Mutating a minibinder against a Bacillus flavodoxin/nitric oxide synthase

The surface this binder covers on the Bacillus flavodoxin/nitric oxide synthase is a stretch of loop and helix rich in hydrophobic side chains, with a histidine and some basic residues nearby. All structures here are computed, and each effect comes from a model's assessment of the interface, with nothing measured.

Target sequence: MNKELSVAIVYDSIFGNTKAIAERISQELRKNCEVIIGSIHNEIDPAQIIDKDLLIIGSPTHGHRPTHEMAIFLNKLRKSEFPLIHIAIFDTRYFMPIWLSGSAAKRMTKRLNKLGFHSICKPESFFVSKWEGPLGPTELDHAEKWAIKIRELLQQI

Starting binder, 88 residues: SAIMDYWLDIGIEALKGPLDLDEDEEQNMPSFLIEYAAKNKNSAEGLAKLRIAVGLLSPAMKERLRAYARKNAKNEDARRILIEFASQ

The predicted pose of the binder on its target:
Amino acid sequence: MNKELSVAIVYDSIFGNTKAIAERISQELRKNCEVIIGSIHNEIDPAQIIDKDLLIIGSPTHGHRPTHEMAIFLNKLRKSEFPLIHIAIFDTRYFMPIWLSGSAAKRMTKRLNKLGFHSICKPESFFVSKWEGPLGPTELDHAEKWAIKIRELLQQI
Amino acid sequence: SAIMDYWLDIGIEALKGPLDLDEDEEQNMPSFLIEYAAKNKNSAEGLAKLRIAVGLLSPAMKERLRAYARKNAKNEDARRILIEFASQ
Repeated sequence: MNKELSVAIVYDSIFGNTKAIAERISQELRKNCEVIIGSIHNEIDPAQIIDKDLLIIGSPTHGHRPTHEMAIFLNKLRKSEFPLIHIAIFDTRYFMPIWLSGSAAKRMTKRLNKLGFHSICKPESFFVSKWEGPLGPTELDHAEKWAIKIRELLQQI
Repeated sequence: SAIMDYWLDIGIEALKGPLDLDEDEEQNMPSFLIEYAAKNKNSAEGLAKLRIAVGLLSPAMKERLRAYARKNAKNEDARRILIEFASQ
């Protein structure tokens, strides 16, 4: 009998696009996981994350990087306080050549892996048409599919 | 094209900082620049922007661009332009 998995989803979002992806991921995972979800702006703090199986982190991409506020949040995480947690990371970014935009998710993943956190999968990007949005027409379906993949991977641990 | 110009306008600011491109980013870069050069070979504004973007690449990335352009750039003017800009 499978233990019910617990997930925290934390995100930063400027125009609502990253929030929309996070919420769709939450909707899919809540079908058979306990999920808390919140913005890093006064909605969730590290103490709420400590006992979760998975931390999902999302940010827009600004010149290869996450938002400044997300970078500050990541600096508060210590692997010693989260010995068993896995991570999965996503960003939102322009649909443009990746060598120009970069990926906040790739940078965040590299940083957290160096700090000892274990990623369950490669970082994922969701595309916006313009800086302010909207999300590409299939990106919410993409988020749902990614959530399903994450659940499957987490069950294999 | 207008969309490629927009992408370079946005991307040039990111390139001004210290960047290590990963394998996917390195593979994507040369084919984009070849196409841009071919479409803008007769545009002073486009060429000026291209020179800035190529100039911001690391020495290793400039070498990769030169090698890729010699092998894969079919447009003779684009090949010459990129090799020149990547050799500065």

The binder's first helix lies against target Met96, Pro97 and Leu100, its second helix gathers around target Trp99, and the loop between them reaches target His64 and Lys106. Each candidate is made from the best design so far, called the baseline, and compared with it.

Candidate 1 carries Leu21Lys and Phe32Tyr. Binder Leu21, in the loop, grazes target His64 and Trp99, while Phe32, in the second helix, rests against target Pro97, Trp99 and Leu100. The predicted effect is negative, and the model cannot place the binder reliably. Both mutations add polarity near hydrophobic surface, which may be costly, but their effects cannot be separated.

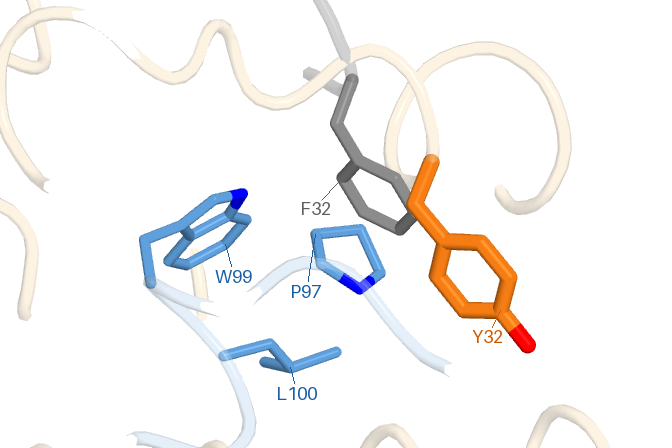
Phe32Tyr beside target Pro97, Trp99 and Leu100, with the old side chain gray, the new one orange and target residues blue. Here and below, any dashes link polar atoms that lie close in one sampled model; the text goes by what most predictions agree on, which may be fewer bonds.

Candidate 2 makes Glu25Asp and Leu33Phe in the second helix. Binder Glu25 lies against target Ile98 and Trp99, and Leu33 also touches Trp99. The pair is expected to enhance affinity and becomes the baseline. Asp25 keeps the Trp99 contact and forms a salt bridge with target Lys106, while Phe33 stays against Trp99. Elsewhere, binder Trp7 gains a hydrogen bond to the backbone of target Phe95, Leu15 meets target Leu100, and the Asp20 backbone hydrogen bonds to target His64, although Phe32 loses target Pro97. The new charge pair and the broader aromatic surface are both plausible contributors.

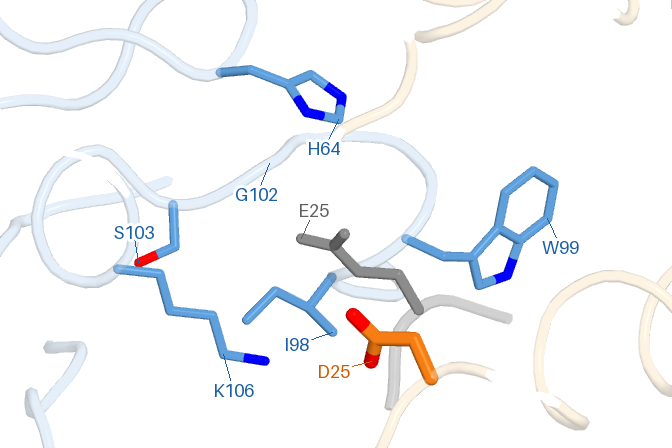
Glu25Asp with target His64, Ile98, Trp99, Ser103 and Lys106.

Candidate 3 puts Tyr6Trp and Leu15Asp into the first helix. Binder Tyr6 has no consistent target contact, whereas Leu15 sits against target Leu100. This is predicted to be very harmful, and no dependable binding arrangement emerges. A carboxylate is a poor partner for leucine, making Asp15 the natural suspect, though the larger ring at position 6 could contribute.

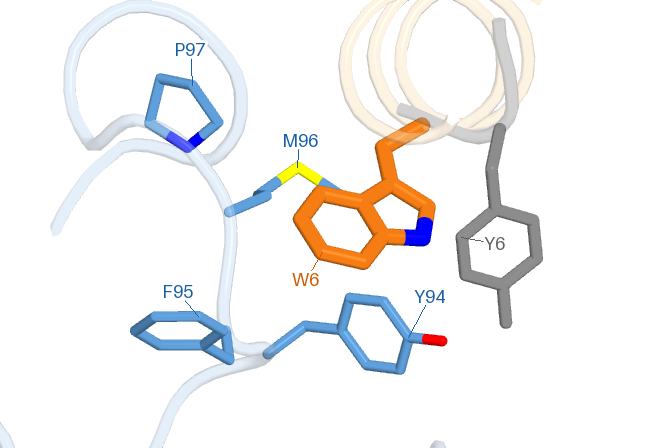
Tyr6Trp, overlaid on the baseline pose, near target Tyr94, Phe95, Met96 and Pro97.

Candidate 4 combines Trp7Tyr and Leu8Ile. Binder Trp7 covers target Met96 and Pro97 and hydrogen bonds to the Phe95 backbone, and Leu8 just brushes target Leu100. These mutations are expected to hurt badly, leaving the binder's position uncertain. Tyrosine has a smaller ring and puts its hydrogen bond donor elsewhere, while β-branched isoleucine suits a helix less well than leucine. Either could matter.

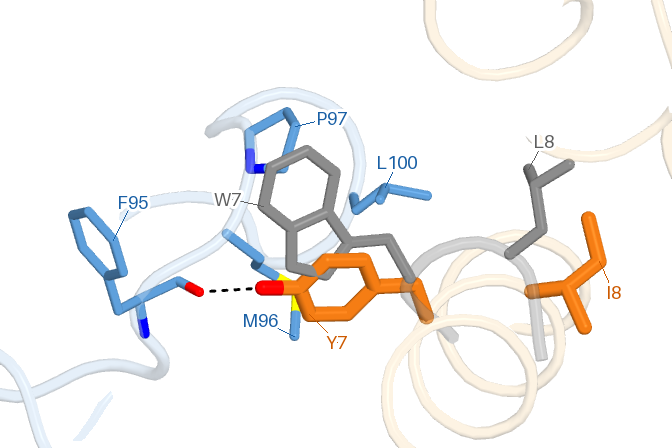
Trp7Tyr and Leu8Ile with target Phe95, Met96, Pro97 and Leu100.

Candidate 5 has Leu15Ile and Leu19Met. Binder Leu15 contacts target Leu100, and Leu19, in the loop, contacts target His64. The pair is predicted to be harmless but brings no clear gain, so the baseline stays. Ile15 retains Leu100, Met19 reaches both His64 and Trp99 on the target, and binder Pro18 picks up target Arg65. Both positions seem to accept another hydrophobic residue of similar size, and extra contacts do not automatically make a better design.

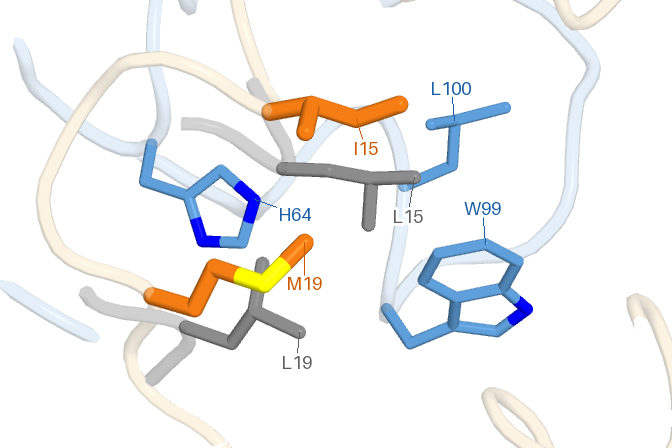
Leu19Met and Leu15Ile with target His64, Trp99 and Leu100.

Candidate 6 introduces Leu8Tyr and Phe33Trp. Binder Leu8 makes only glancing contact with target Leu100, and Phe33 leans on target Trp99. The predicted effect is strongly negative, with no trustworthy pose to inspect. Both replacements are bulkier, so crowding at the interface or within the binder is a reasonable guess.

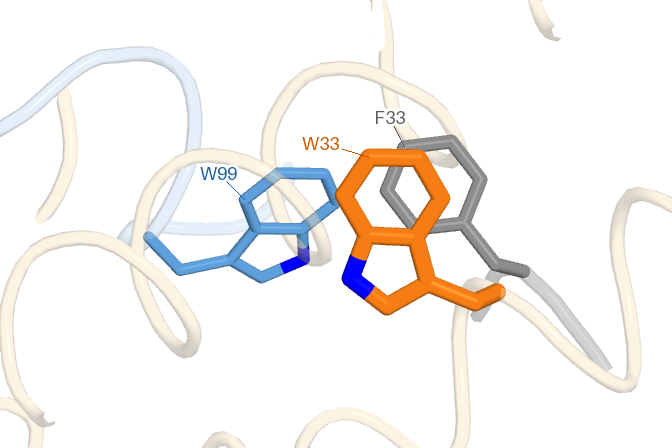
Phe33Trp, overlaid on the baseline pose, beside target Trp99.

Candidate 7 pairs Met29Tyr with Phe32Leu. Both original binder residues press against target Trp99 from the second helix. The change is expected to reduce affinity sharply, and the model finds no convincing placement. Flexible methionine can mould itself to an indole in a way tyrosine may not, and leucine lacks the flat face of phenylalanine. Either mutation could spoil the fit around Trp99.

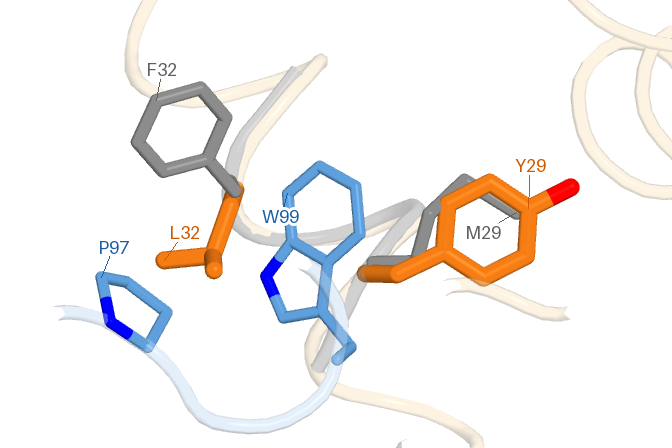
Phe32Leu and Met29Tyr, overlaid on the baseline pose, with target Pro97 and Trp99.

Candidate 8 makes Asp22Trp and Phe32Ile. Binder Asp22, in the loop, forms a salt bridge with target Lys106, and Phe32 touches target Trp99. The pair is predicted to be very harmful, and the pose becomes unreliable. Tryptophan may be too large at position 22, or isoleucine may replace the ring at 32 poorly. This result cannot tell us whether the salt bridge matters.

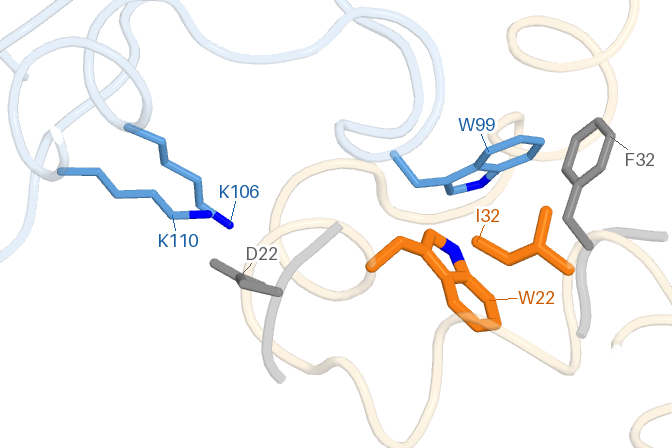
Asp22Trp and Phe32Ile, overlaid on the baseline pose, with target Trp99, Lys106 and Lys110.

Candidate 9 combines Ile10Val with Phe32Ile. Binder Ile10, in the first helix, lies against target Tyr94 and Met96, while Phe32 meets target Trp99. The predicted effect is strongly negative, again without a well-defined complex. Every replacement of Phe32 has accompanied a loss, which suggests that its plain aromatic ring matters. Each came with another mutation, however, and here the shorter Val10 could also weaken packing.

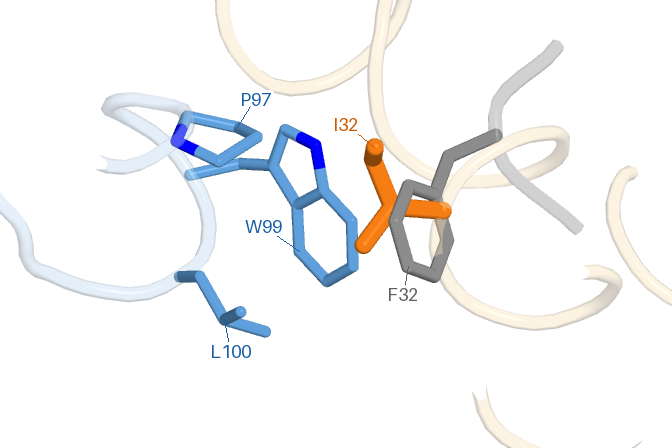
Phe32Ile with target Pro97, Trp99 and Leu100.

Candidate 10 is Asn28Val alone. Binder Asn28, in the second helix, only skims target Trp99 in the baseline. The mutation is expected to hurt, and the binder is no longer placed with confidence. That light contact explains little, but in the starting model Asn28 hydrogen bonds to the backbone of target Ile98. Valine cannot make that side-chain bond and is also β-branched, so it may suit this site poorly.

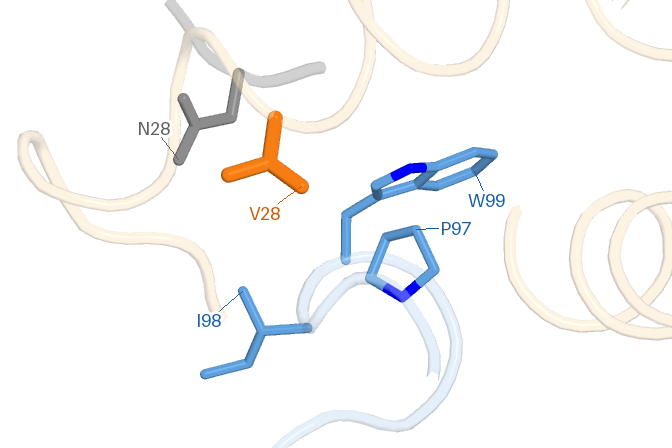
Asn28Val with target Pro97, Ile98 and Trp99.

Candidate 11 is Trp7Tyr alone, replacing the binder indole that spans target Met96 and Pro97 and hydrogen bonds to the Phe95 backbone. It is expected to reduce affinity greatly, and no reliable pose results. Trp7Tyr is therefore enough to account for the loss in candidate 4, though Leu8Ile is not cleared. The likely reason is that tyrosine cannot reproduce both the broad packing and the hydrogen bond geometry of tryptophan.

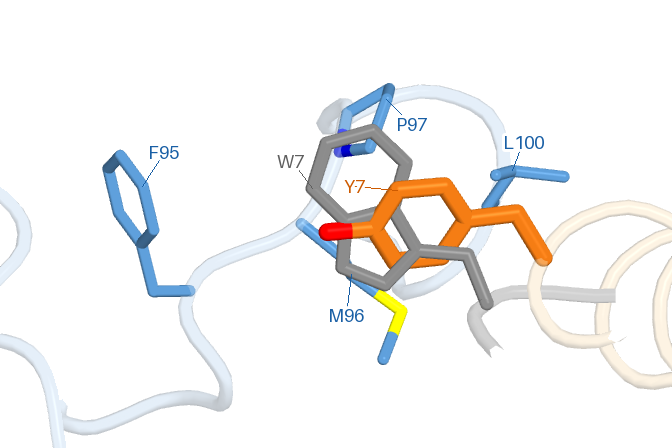
Trp7Tyr with target Phe95, Met96, Pro97 and Leu100.

Candidate 12 carries Tyr6Met and Asn28Val. Binder Tyr6 has no lasting contact with the target, and Asn28 lightly touches target Trp99. The predicted effect is negative, and the binding arrangement is unresolved. This resembles Asn28Val alone, so Met6 offers no evident rescue.

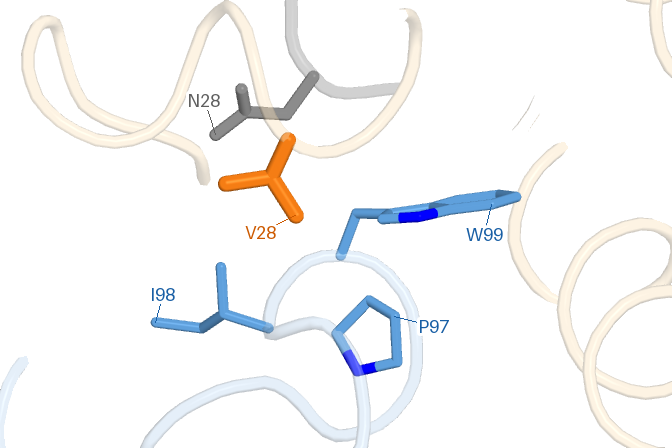
Asn28Val beside target Pro97, Ile98 and Trp99.

Candidate 13 is Asp22Ile, replacing the binder loop residue that pairs with target Lys106. It is expected to enhance affinity substantially and becomes the baseline. The pose shifts, and Ile22 settles against target His64 and Trp99. Binder Pro18 now touches target His64 and Arg65 and hydrogen bonds to His64 through its backbone. Meanwhile binder Asp20 loses its bond to His64, and Leu21 and Asp25 leave Trp99.

The Asp22 salt bridge is thus dispensable in the model. A medium-sized hydrophobic residue probably lets the loop sit better against the target. It also follows that losing this charge is unlikely to explain candidate 8, where the bulk of Trp22 or the Phe32Ile mutation is more plausible.

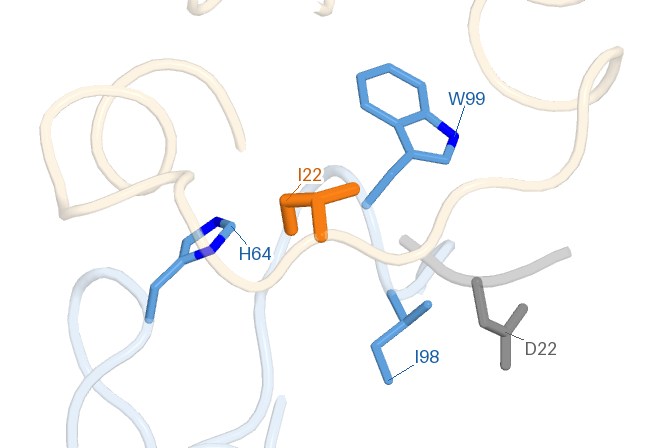
Asp22Ile, with the two binders superimposed, near target His64, Ile98 and Trp99.

Candidate 14 makes Pro30Phe and Met61Arg. Binder Pro30, in the second helix, has no stable target contact, and Met61, in the fourth, grazes target Trp99. The pair is predicted to be helpful and is carried forward as the baseline. Neither new residue consistently touches the target, and binder Ile22 loses target His64, so the contacts do not explain the gain. Removing a proline may steady the helix that presents Met29, Phe32 and Phe33, but neither mutation is tested alone.

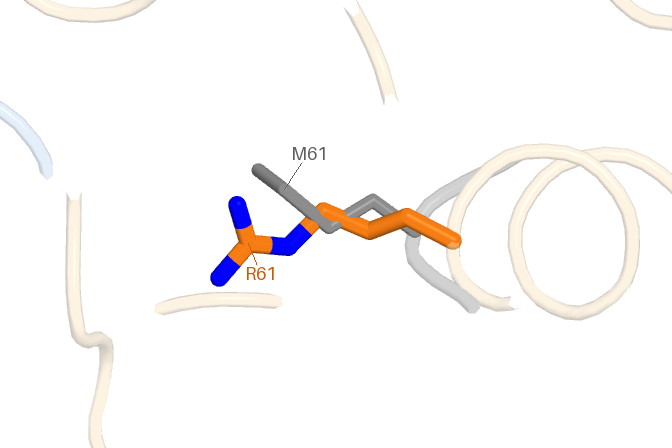
Met61Arg, with the two binders superimposed and no target residue close enough to draw.

Candidate 15 has Glu63Ala and Ala69Val in the binder's fourth helix, where neither original residue keeps contact with the target. The predicted effect is strongly negative. The replacements make no regular target contact either, so any explanation is indirect, perhaps a disturbance of the binder's own fold.

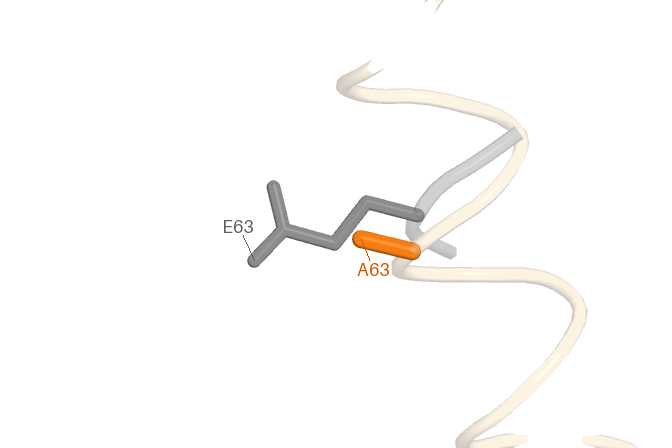
Glu63Ala, with no target residue close enough to draw.

Candidate 16 is Glu63Ala alone, at a binder position away from the target. It is predicted to be harmless, with no real gain, and the baseline stays. Ala63 also stays clear of the target. The loss in candidate 15 therefore points to Ala69Val, alone or in combination with Glu63Ala. A larger, β-branched residue may fit poorly in that helix.

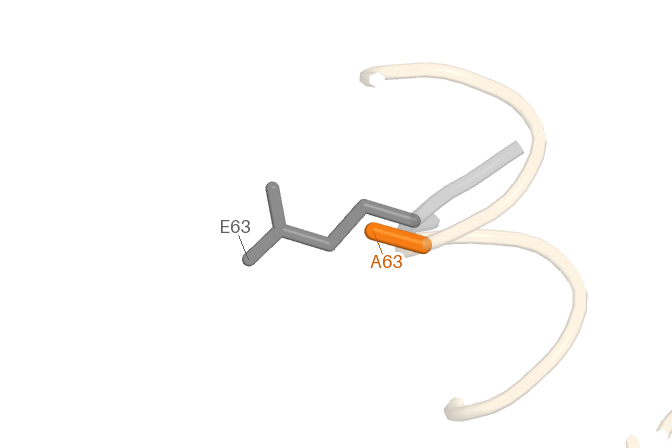
Glu63Ala, again with no target residue near enough to show.

The best design overall is candidate 14, carrying Asp22Ile, Glu25Asp, Pro30Phe, Leu33Phe and Met61Arg. It is predicted to bind far better than the starting design, and its interface is modelled with confidence.

Final sequence: SAIMDYWLDIGIEALKGPLDLIEDDEQNMFSFFIEYAAKNKNSAEGLAKLRIAVGLLSPARKERLRAYARKNAKNEDARRILIEFASQ

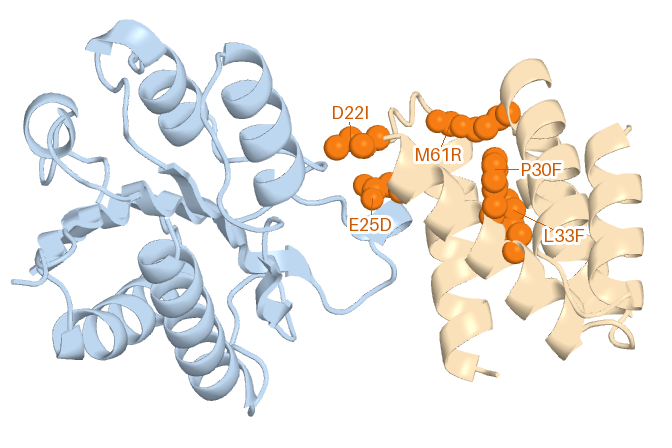
The final complex, with the target pale blue, the binder pale orange and the side chains that differ from the start as orange spheres.

The predictions favor a binder that wraps target Trp99 in hydrophobic side chains, supplied in the final model by Leu15, Leu19, Leu21, Met29, Phe32 and Phe33. Positions 15 and 19 tolerate isoleucine and methionine, while phenylalanine looks the safest choice at 32. Binder Trp7 covers target Met96, Pro97 and Leu100, and Asn28 hydrogen bonds to the backbone of target Ile98 and Trp99. Single mutations support keeping both residues.

At the basic edge of the site, the final model has binder Asp24 and Asp25 pairing with target Lys106, and Asp20 with target Arg107. Position 22 is favored as isoleucine over aspartate, and in this model it lies against Lys106 and Arg107. The predictions argue against tyrosine at 7 and valine at 28. Less certainly, because the mutations come in pairs, they also discourage charge at 15 or 21, bulkier rings at 8, 22, 29 or 33, and valine at 69.